The target was a putative lipocalin from the tick Ixodes ricinus. Its binding site consisted mostly of loops and short helical stretches, combining the acidic C-terminal region with an earlier segment bearing aromatic side chains.

Target sequence: MAQNSFIIMFCLFTCIMSDENQLQEKESDPTYEKFQHVEDVIEHQATLYMLYRTYTTDRNYECQYIQFGSKSATDTYPATLRYRIPGKYFMERKEVTVTLTKTAYTKPQDGRPKQRTAPNALVYTKVDEDEEDDESIKGSHTYPLIYADPDICAVMRDSTRDGGFGCEMYVSSSSTQPSDVCKTVYAGSCGNVKNNVWDTGCDQALEDADDIVWDE

Starting binder, a 67-residue minibinder: MELDPKEQEILKNYLESVEKIISSFLEKSKGGSEKAVKKLKELLEKLFKLYQYDLEKYREEKREREQ

Predicted complex (target, then binder):
Amino acid sequence: MAQNSFIIMFCLFTCIMSDENQLQEKESDPTYEKFQHVEDVIEHQATLYMLYRTYTTDRNYECQYIQFGSKSATDTYPATLRYRIPGKYFMERKEVTVTLTKTAYTKPQDGRPKQRTAPNALVYTKVDEDEEDDESIKGSHTYPLIYADPDICAVMRDSTRDGGFGCEMYVSSSSTQPSDVCKTVYAGSCGNVKNNVWDTGCDQALEDADDIVWDE
Amino acid sequence: MELDPKEQEILKNYLESVEKIISSFLEKSKGGSEKAVKKLKELLEKLFKLYQYDLEKYREEKREREQ
Repeated sequence: MAQNSFIIMFCLFTCIMSDENQLQEKESDPTYEKFQHVEDVIEHQATLYMLYRTYTTDRNYECQYIQFGSKSATDTYPATLRYRIPGKYFMERKEVTVTLTKTAYTKPQDGRPKQRTAPNALVYTKVDEDEEDDESIKGSHTYPLIYADPDICAVMRDSTRDGGFGCEMYVSSSSTQPSDVCKTVYAGSCGNVKNNVWDTGCDQALEDADDIVWDE
Repeated sequence: MELDPKEQEILKNYLESVEKIISSFLEKSKGGSEKAVKKLKELLEKLFKLYQYDLEKYREEKREREQ
């Protein structure tokens, strides 16, 4: 009898605490720390597909995904950024080093500043220093994890977009949909804008012609 | 039948990609083994599906602009 009343009260409390006209910065709130261990995402999902995001880019690259290699050093992963130039049939690639880092909280816990015990954010560094920086793929700034279901989906922040509230929704495979919680977090932290990046046509895009193995 | 300039671009990109795949096949497959021919067919099918997807996506966008 009392369980249903508690569940209803808890749901109403959650709705009241959430301002539907203001976006939440969960990545700066220690309450959400356990959902922000970004290394768990990488270790469970060696490939992350960008399903949609709040923003657009000048070059409008499509079909973006990240392939993580084996950890190369403390908090350091080699990775390949893959993407499609609109209208092209072979995927591009960019080799990067991904560094895991900790971002600060802006809200104290129990009246004290809290520090992270595990990395929550990604920093991308191009491997080839002669390549031009390309903000249409990844900027050189820090991307905090807002929330992840480690085996399914992840919501990442890009604070250089949309007045500080830019976001990216990642999924673990090209056929995976975000969980209901990932969708709810995106709506509450990022808003309702979804610019598709990975779409059904992306499954037909090809690797570089030089990567084709004809025999075997 | 007349393709608009954007549809012509989509077709051109498709044909250039087909040429690239066939050239790679002829240079690298060493006589067109059964496995290599099967792979070629799979890749050409994927290219055509992506062409159809790009073309339909453009045509949908065009229809929406004209409404």

All structures and outcomes described here were computed, not measured by experiment. Each variant was made from, and compared with, the best design so far, called the incumbent.

## Variant 1

F25N with K46E was strongly disfavored by the calculation. Binder Phe25 had rested against target Trp214, and Lys46 against target Gln204 and Leu206. No reliable binding arrangement emerged, perhaps because an aromatic contact was removed while negative charge was added near an acidic surface.

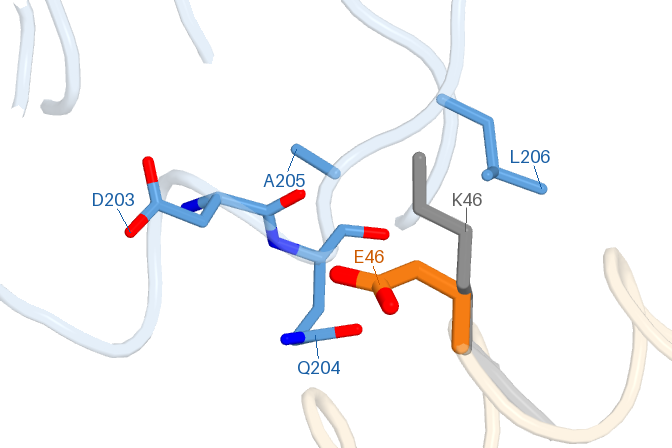
K46E is overlaid on the incumbent's pose near target Gln204 and Leu206, with the old side chain gray, the new one orange and target residues blue. These views use one predicted model apiece and draw its polar contacts as dashes; a bond that most other predictions lack is treated as absent in the text.

## Variant 2

The pair L50N and Y53A was predicted to bind worse. Binder Leu50 had nestled among target Arg84, Tyr89, Gly201, Gln204 and Ala205, whereas asparagine only grazed Tyr89 and Gln204. Alanine lost Tyr53's hydrogen bond to target Asp199 and its packing there. Either loss could have been responsible.

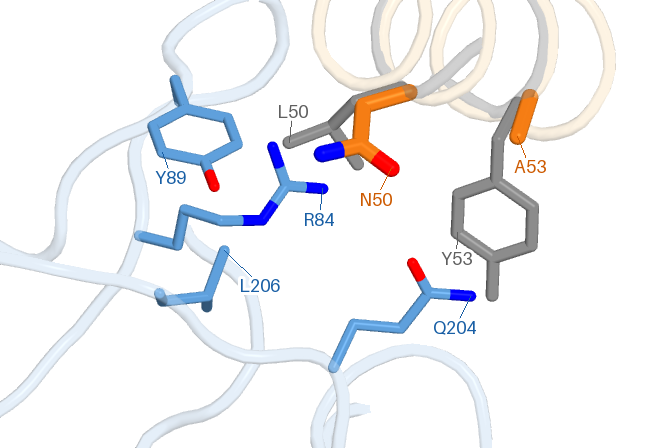
L50N and Y53A are shown near target Arg84, Tyr89 and Gln204, with the old binder overlaid on the new pose.

## Variant 3

With Y14H, I21V and F25L, computed binding went down. Binder His14 and Leu25 kept their predecessors' partners, target Tyr89 and Trp214, but Val21 no longer reached target Phe90 or Leu206. Smaller side chains may have covered these nonpolar surfaces less well.

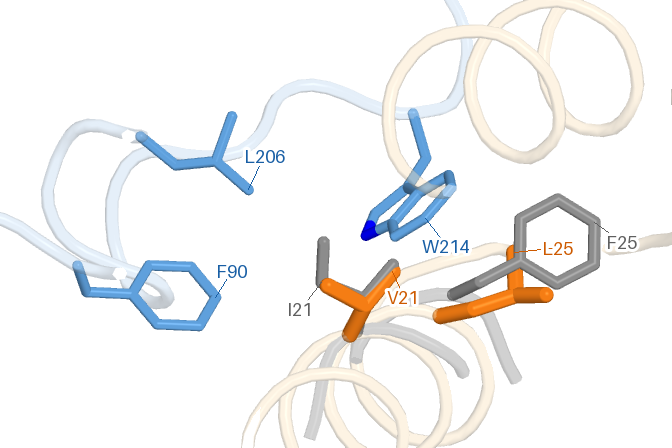
I21V and F25L are shown with target Phe90, Leu206 and Trp214.

## Variant 4

S33V, A36S and L50E together were computed to be highly unfavorable, and the complex could not be modelled confidently. Valine could not reproduce binder Ser33's side-chain hydrogen bonding near target Asp215, and Ala36 had touched target Trp214. Placing a carboxylate in Leu50's snug niche was plausibly the greater cost.

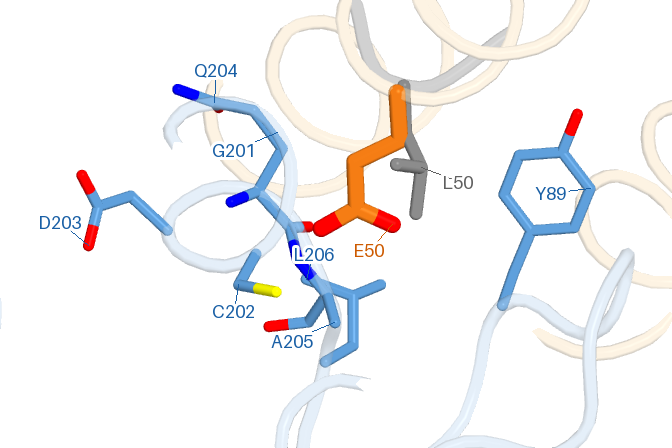
L50E is overlaid on the incumbent's pose among target Tyr89, Gly201, Gln204 and Ala205.

## Variant 5

K20A and L43A were predicted to diminish binding. Binder residue 20 retained target Phe90 but lost Ala209, while residue 43 gave up target Ile212 and Trp214 and merely brushed Leu206. New hydrogen bonds to the target backbone apparently did not replace this packing.

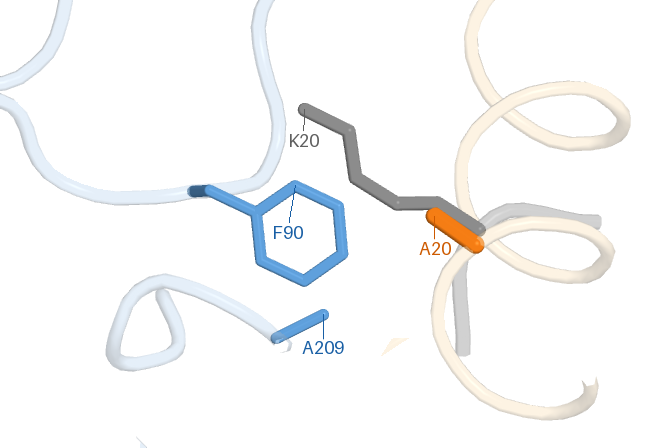
K20A is shown beside target Phe90 and Ala209.

## Variant 6

The calculation disfavored the combination of N13Q, Y14F and Y53S. Binder residue 13 traded a hydrogen bond to the backbone of target Gly87 for one to Lys88, and Phe14 still lay against target Tyr89. Ser53 lost target Asp199 and scarcely met Gly201, again suggesting that this position needed a larger side chain.

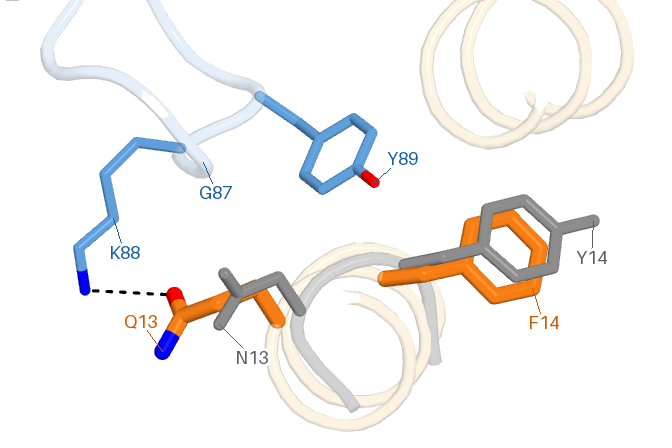
N13Q and Y14F are shown with target Gly87, Lys88 and Tyr89.

## Variant 7

I21L with S24Q was predicted to boost binding and became the incumbent. Binder Leu21 kept target Trp214, though not Phe90 or Leu206. The longer Gln24 exchanged serine's hydrogen bond to Trp214 for one to target Asp210 and reached Ala209. That added reach, or leucine's greater preference for helices, may explain the gain.

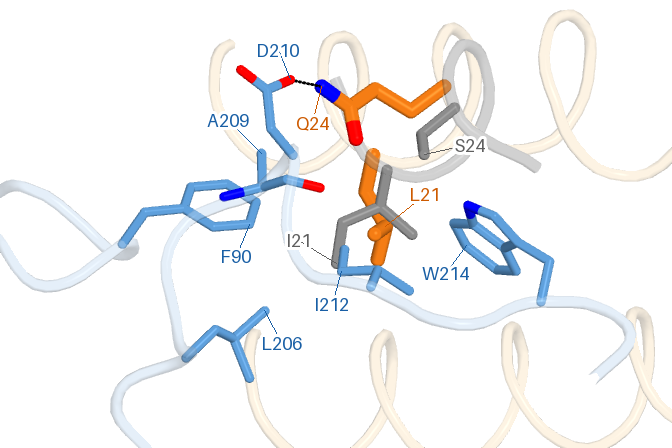
I21L and S24Q are shown near target Ala209, Asp210 and Trp214.

## Variant 8

Computed binding fell with A36M, K46P and Y51F. All kept their target partners, although binder Ser33 lost its hydrogen bond to target Asp215. The contacts explained little, but proline lacks a backbone amide hydrogen and may have strained the binder's second helix.

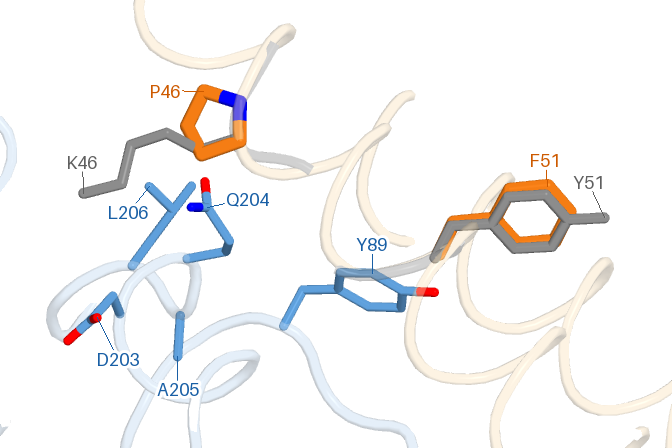
K46P and Y51F are shown with target Tyr89, Gln204 and Leu206.

## Variant 9

S17Y, K35N and Y53K left predicted binding essentially unchanged, so the incumbent stayed. Binder Tyr17 extended beyond target Tyr89 to Lys88 and Phe90, while residue 35 remained peripheral. Lys53 formed salt bridges with target Glu62 and Asp199 but approached the positive Arg84, so attraction and repulsion may have offset each other.

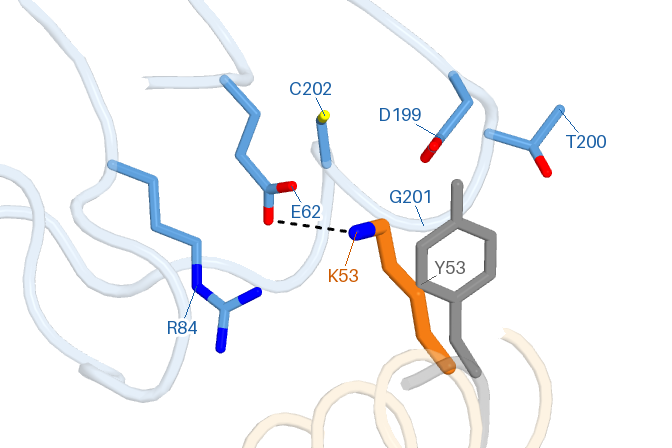
Y53K is shown among target Glu62, Arg84 and Asp199.

## Variant 10

L43W, L47F and Y53F were favored by the calculation and carried forward. Binder Trp43 covered target Leu206 and Ile212 but relinquished Trp214, and Phe47 added target Phe90 to its contacts with Tyr89 and Leu206. The larger rings probably filled this hydrophobic region better. Phe53 still lay on target Asp199 and Gly201, showing that tyrosine's hydrogen bond was dispensable in this combination.

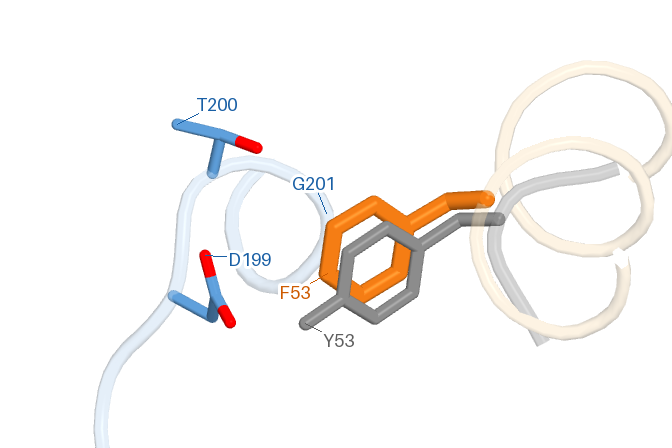
Y53F is shown against target Asp199, Thr200 and Gly201.

## Variant 11

The variant carrying L21I and Y51F was predicted to bind worse. Binder Ile21 added target Ile212 to its Trp214 contact, and residue 51 kept its backbone hydrogen bond to target Tyr89. The contacts did not explain the decline, though β-branching at binder position 21 or the missing hydroxyl at 51 might have mattered.

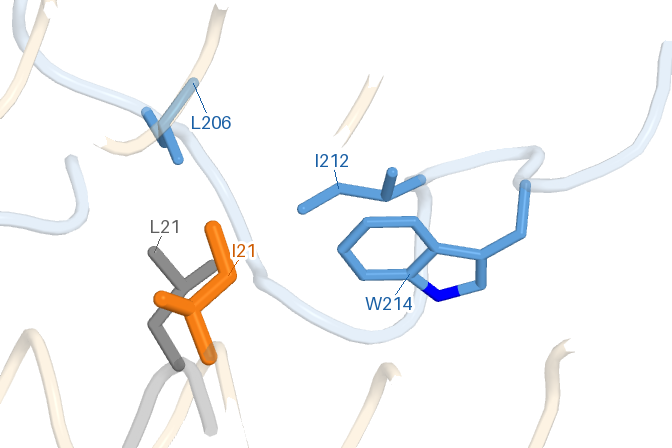
L21I is shown near target Leu206, Ile212 and Trp214.

## Variant 12

Y14F, Q24Y and A36S raised computed binding, making this variant the incumbent. Binder Tyr24 kept glutamine's contact with target Ala209 and also reached Phe90, a plausible source of the gain. Phe14 stayed on target Tyr89, and Ser36 preserved both packing and a backbone hydrogen bond with target Trp214.

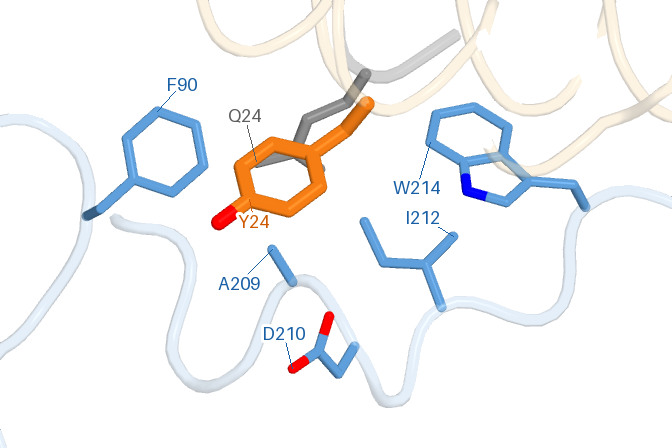
Q24Y is shown with target Phe90 and Ala209.

## Variant 13

F14N, L50F and Y51H were predicted to diminish binding sharply, and no dependable pose was found. Binder residues 14, 50 and 51 had all contacted target Tyr89. Asparagine removed a ring from that cluster, while phenylalanine may have been too bulky for Leu50's niche.

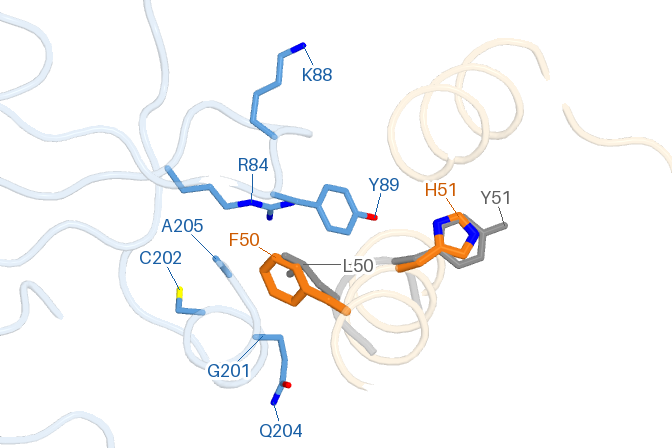
L50F and Y51H are overlaid on the incumbent's pose near target Arg84, Tyr89 and Gln204.

## Variant 14

The set K20E, F47L and L50G was computed to be very unfavorable, leaving the binder's placement uncertain. Binder Lys20 and Phe47 had both touched target Phe90. Glycine removed Leu50's side chain altogether, probably vacating its niche and loosening the helix.

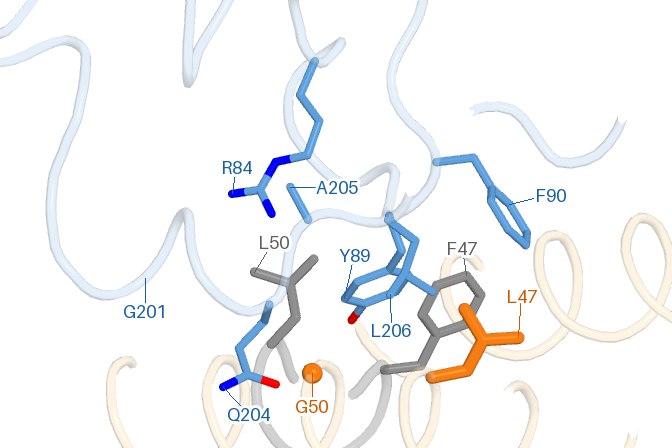
F47L and L50G are shown with target Tyr89, Phe90, Gln204 and Leu206.

## Variant 15

Computed binding dropped steeply with K39F, L50I and D54E, which gave no trustworthy complex. Binder Lys39 had lain along target Ile212 and Trp214, and Asp54 had formed a salt bridge with target Arg84. Although L50I and D54E were conservative, altered branching and length may have spoiled a close fit.

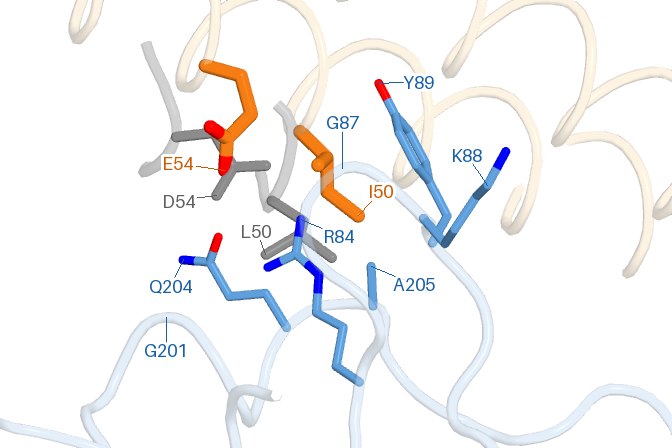
L50I and D54E are shown near target Arg84, Tyr89 and Gln204.

## Variant 16

With W43V, E45R and F47L, the binder was predicted to bind far worse and had no well-defined pose. Binder Glu45 had made no lasting target contact, so shrinking Trp43 and Phe47, which together covered target Leu206, was the likelier cause.

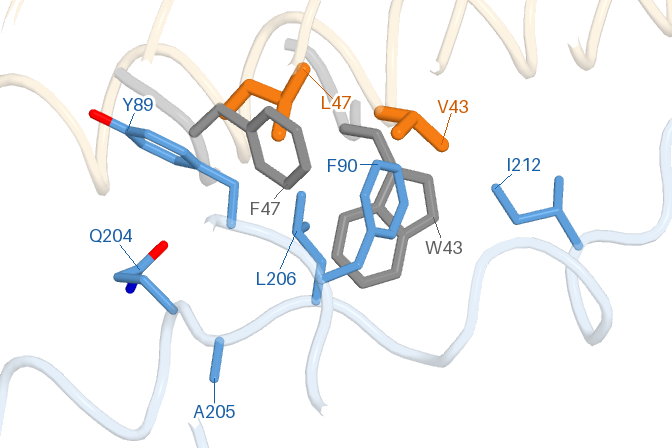
W43V and F47L are shown with target Tyr89, Phe90, Leu206 and Ile212.

## Variant 17

The calculation strongly disfavored K39E, K46L and F47L, again without a convincing pose. Binder Lys39 had contacted target Ile212 and Trp214, and Lys46 target Gln204. Losing both positive charges near an acidic region may have compounded the loss of the binder's Phe47 ring, since leucine had been tolerated there in earlier designs.

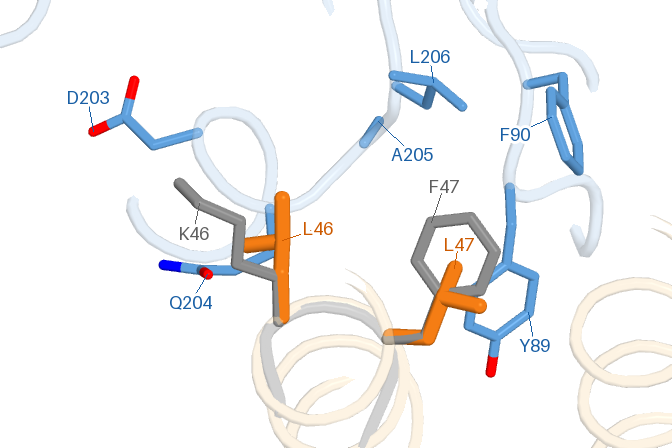
F47L and K46L are overlaid on the incumbent's pose near target Tyr89, Phe90, Gln204 and Leu206.

## The final design

Variant 12 was the best overall, with a confidently modelled interface and far better predicted binding than the start. It carried Y14F, I21L, S24Y, A36S, L43W, L47F and Y53F.

Final sequence: MELDPKEQEILKNFLESVEKLISYFLEKSKGGSEKSVKKLKEWLEKFFKLYQFDLEKYREEKREREQ

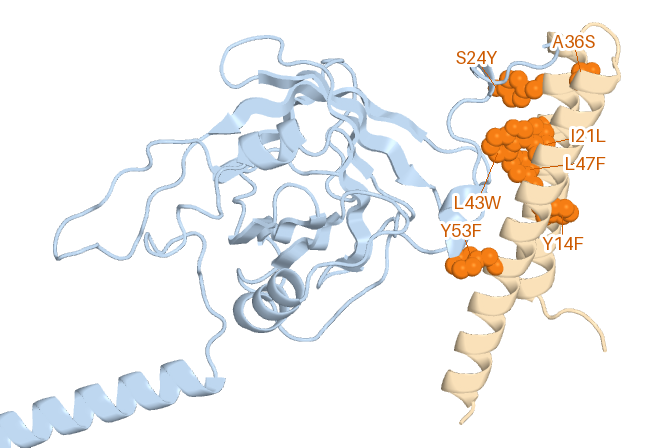
The final complex is shown with the target pale blue, the binder pale orange and the side chains that differ from the start as orange spheres.

The predictions favored broad nonpolar and aromatic coverage of target Tyr89, Phe90, Leu206, Ile212 and Trp214. On the binder, this meant Trp43 and Phe47 over Leu206, Tyr24 reaching Phe90, Phe14 against Tyr89 and Phe25 against Trp214. Leucine was preferred at binder position 21, and position 53 suited a large side chain, such as phenylalanine, over target Asp199 and Gly201. Binder Leu50 appeared especially demanding, as every variant replacing it was disfavored, and binder Asp54 kept its salt bridge to target Arg84 in the final design.

The calculations argued against small side chains at binder positions 43 and 53, a return to leucine at 47, proline within the second helix, and glutamate in place of Lys20, Lys39 or Lys46. Because mutations always came in groups, these preferences remain inferences about individual positions.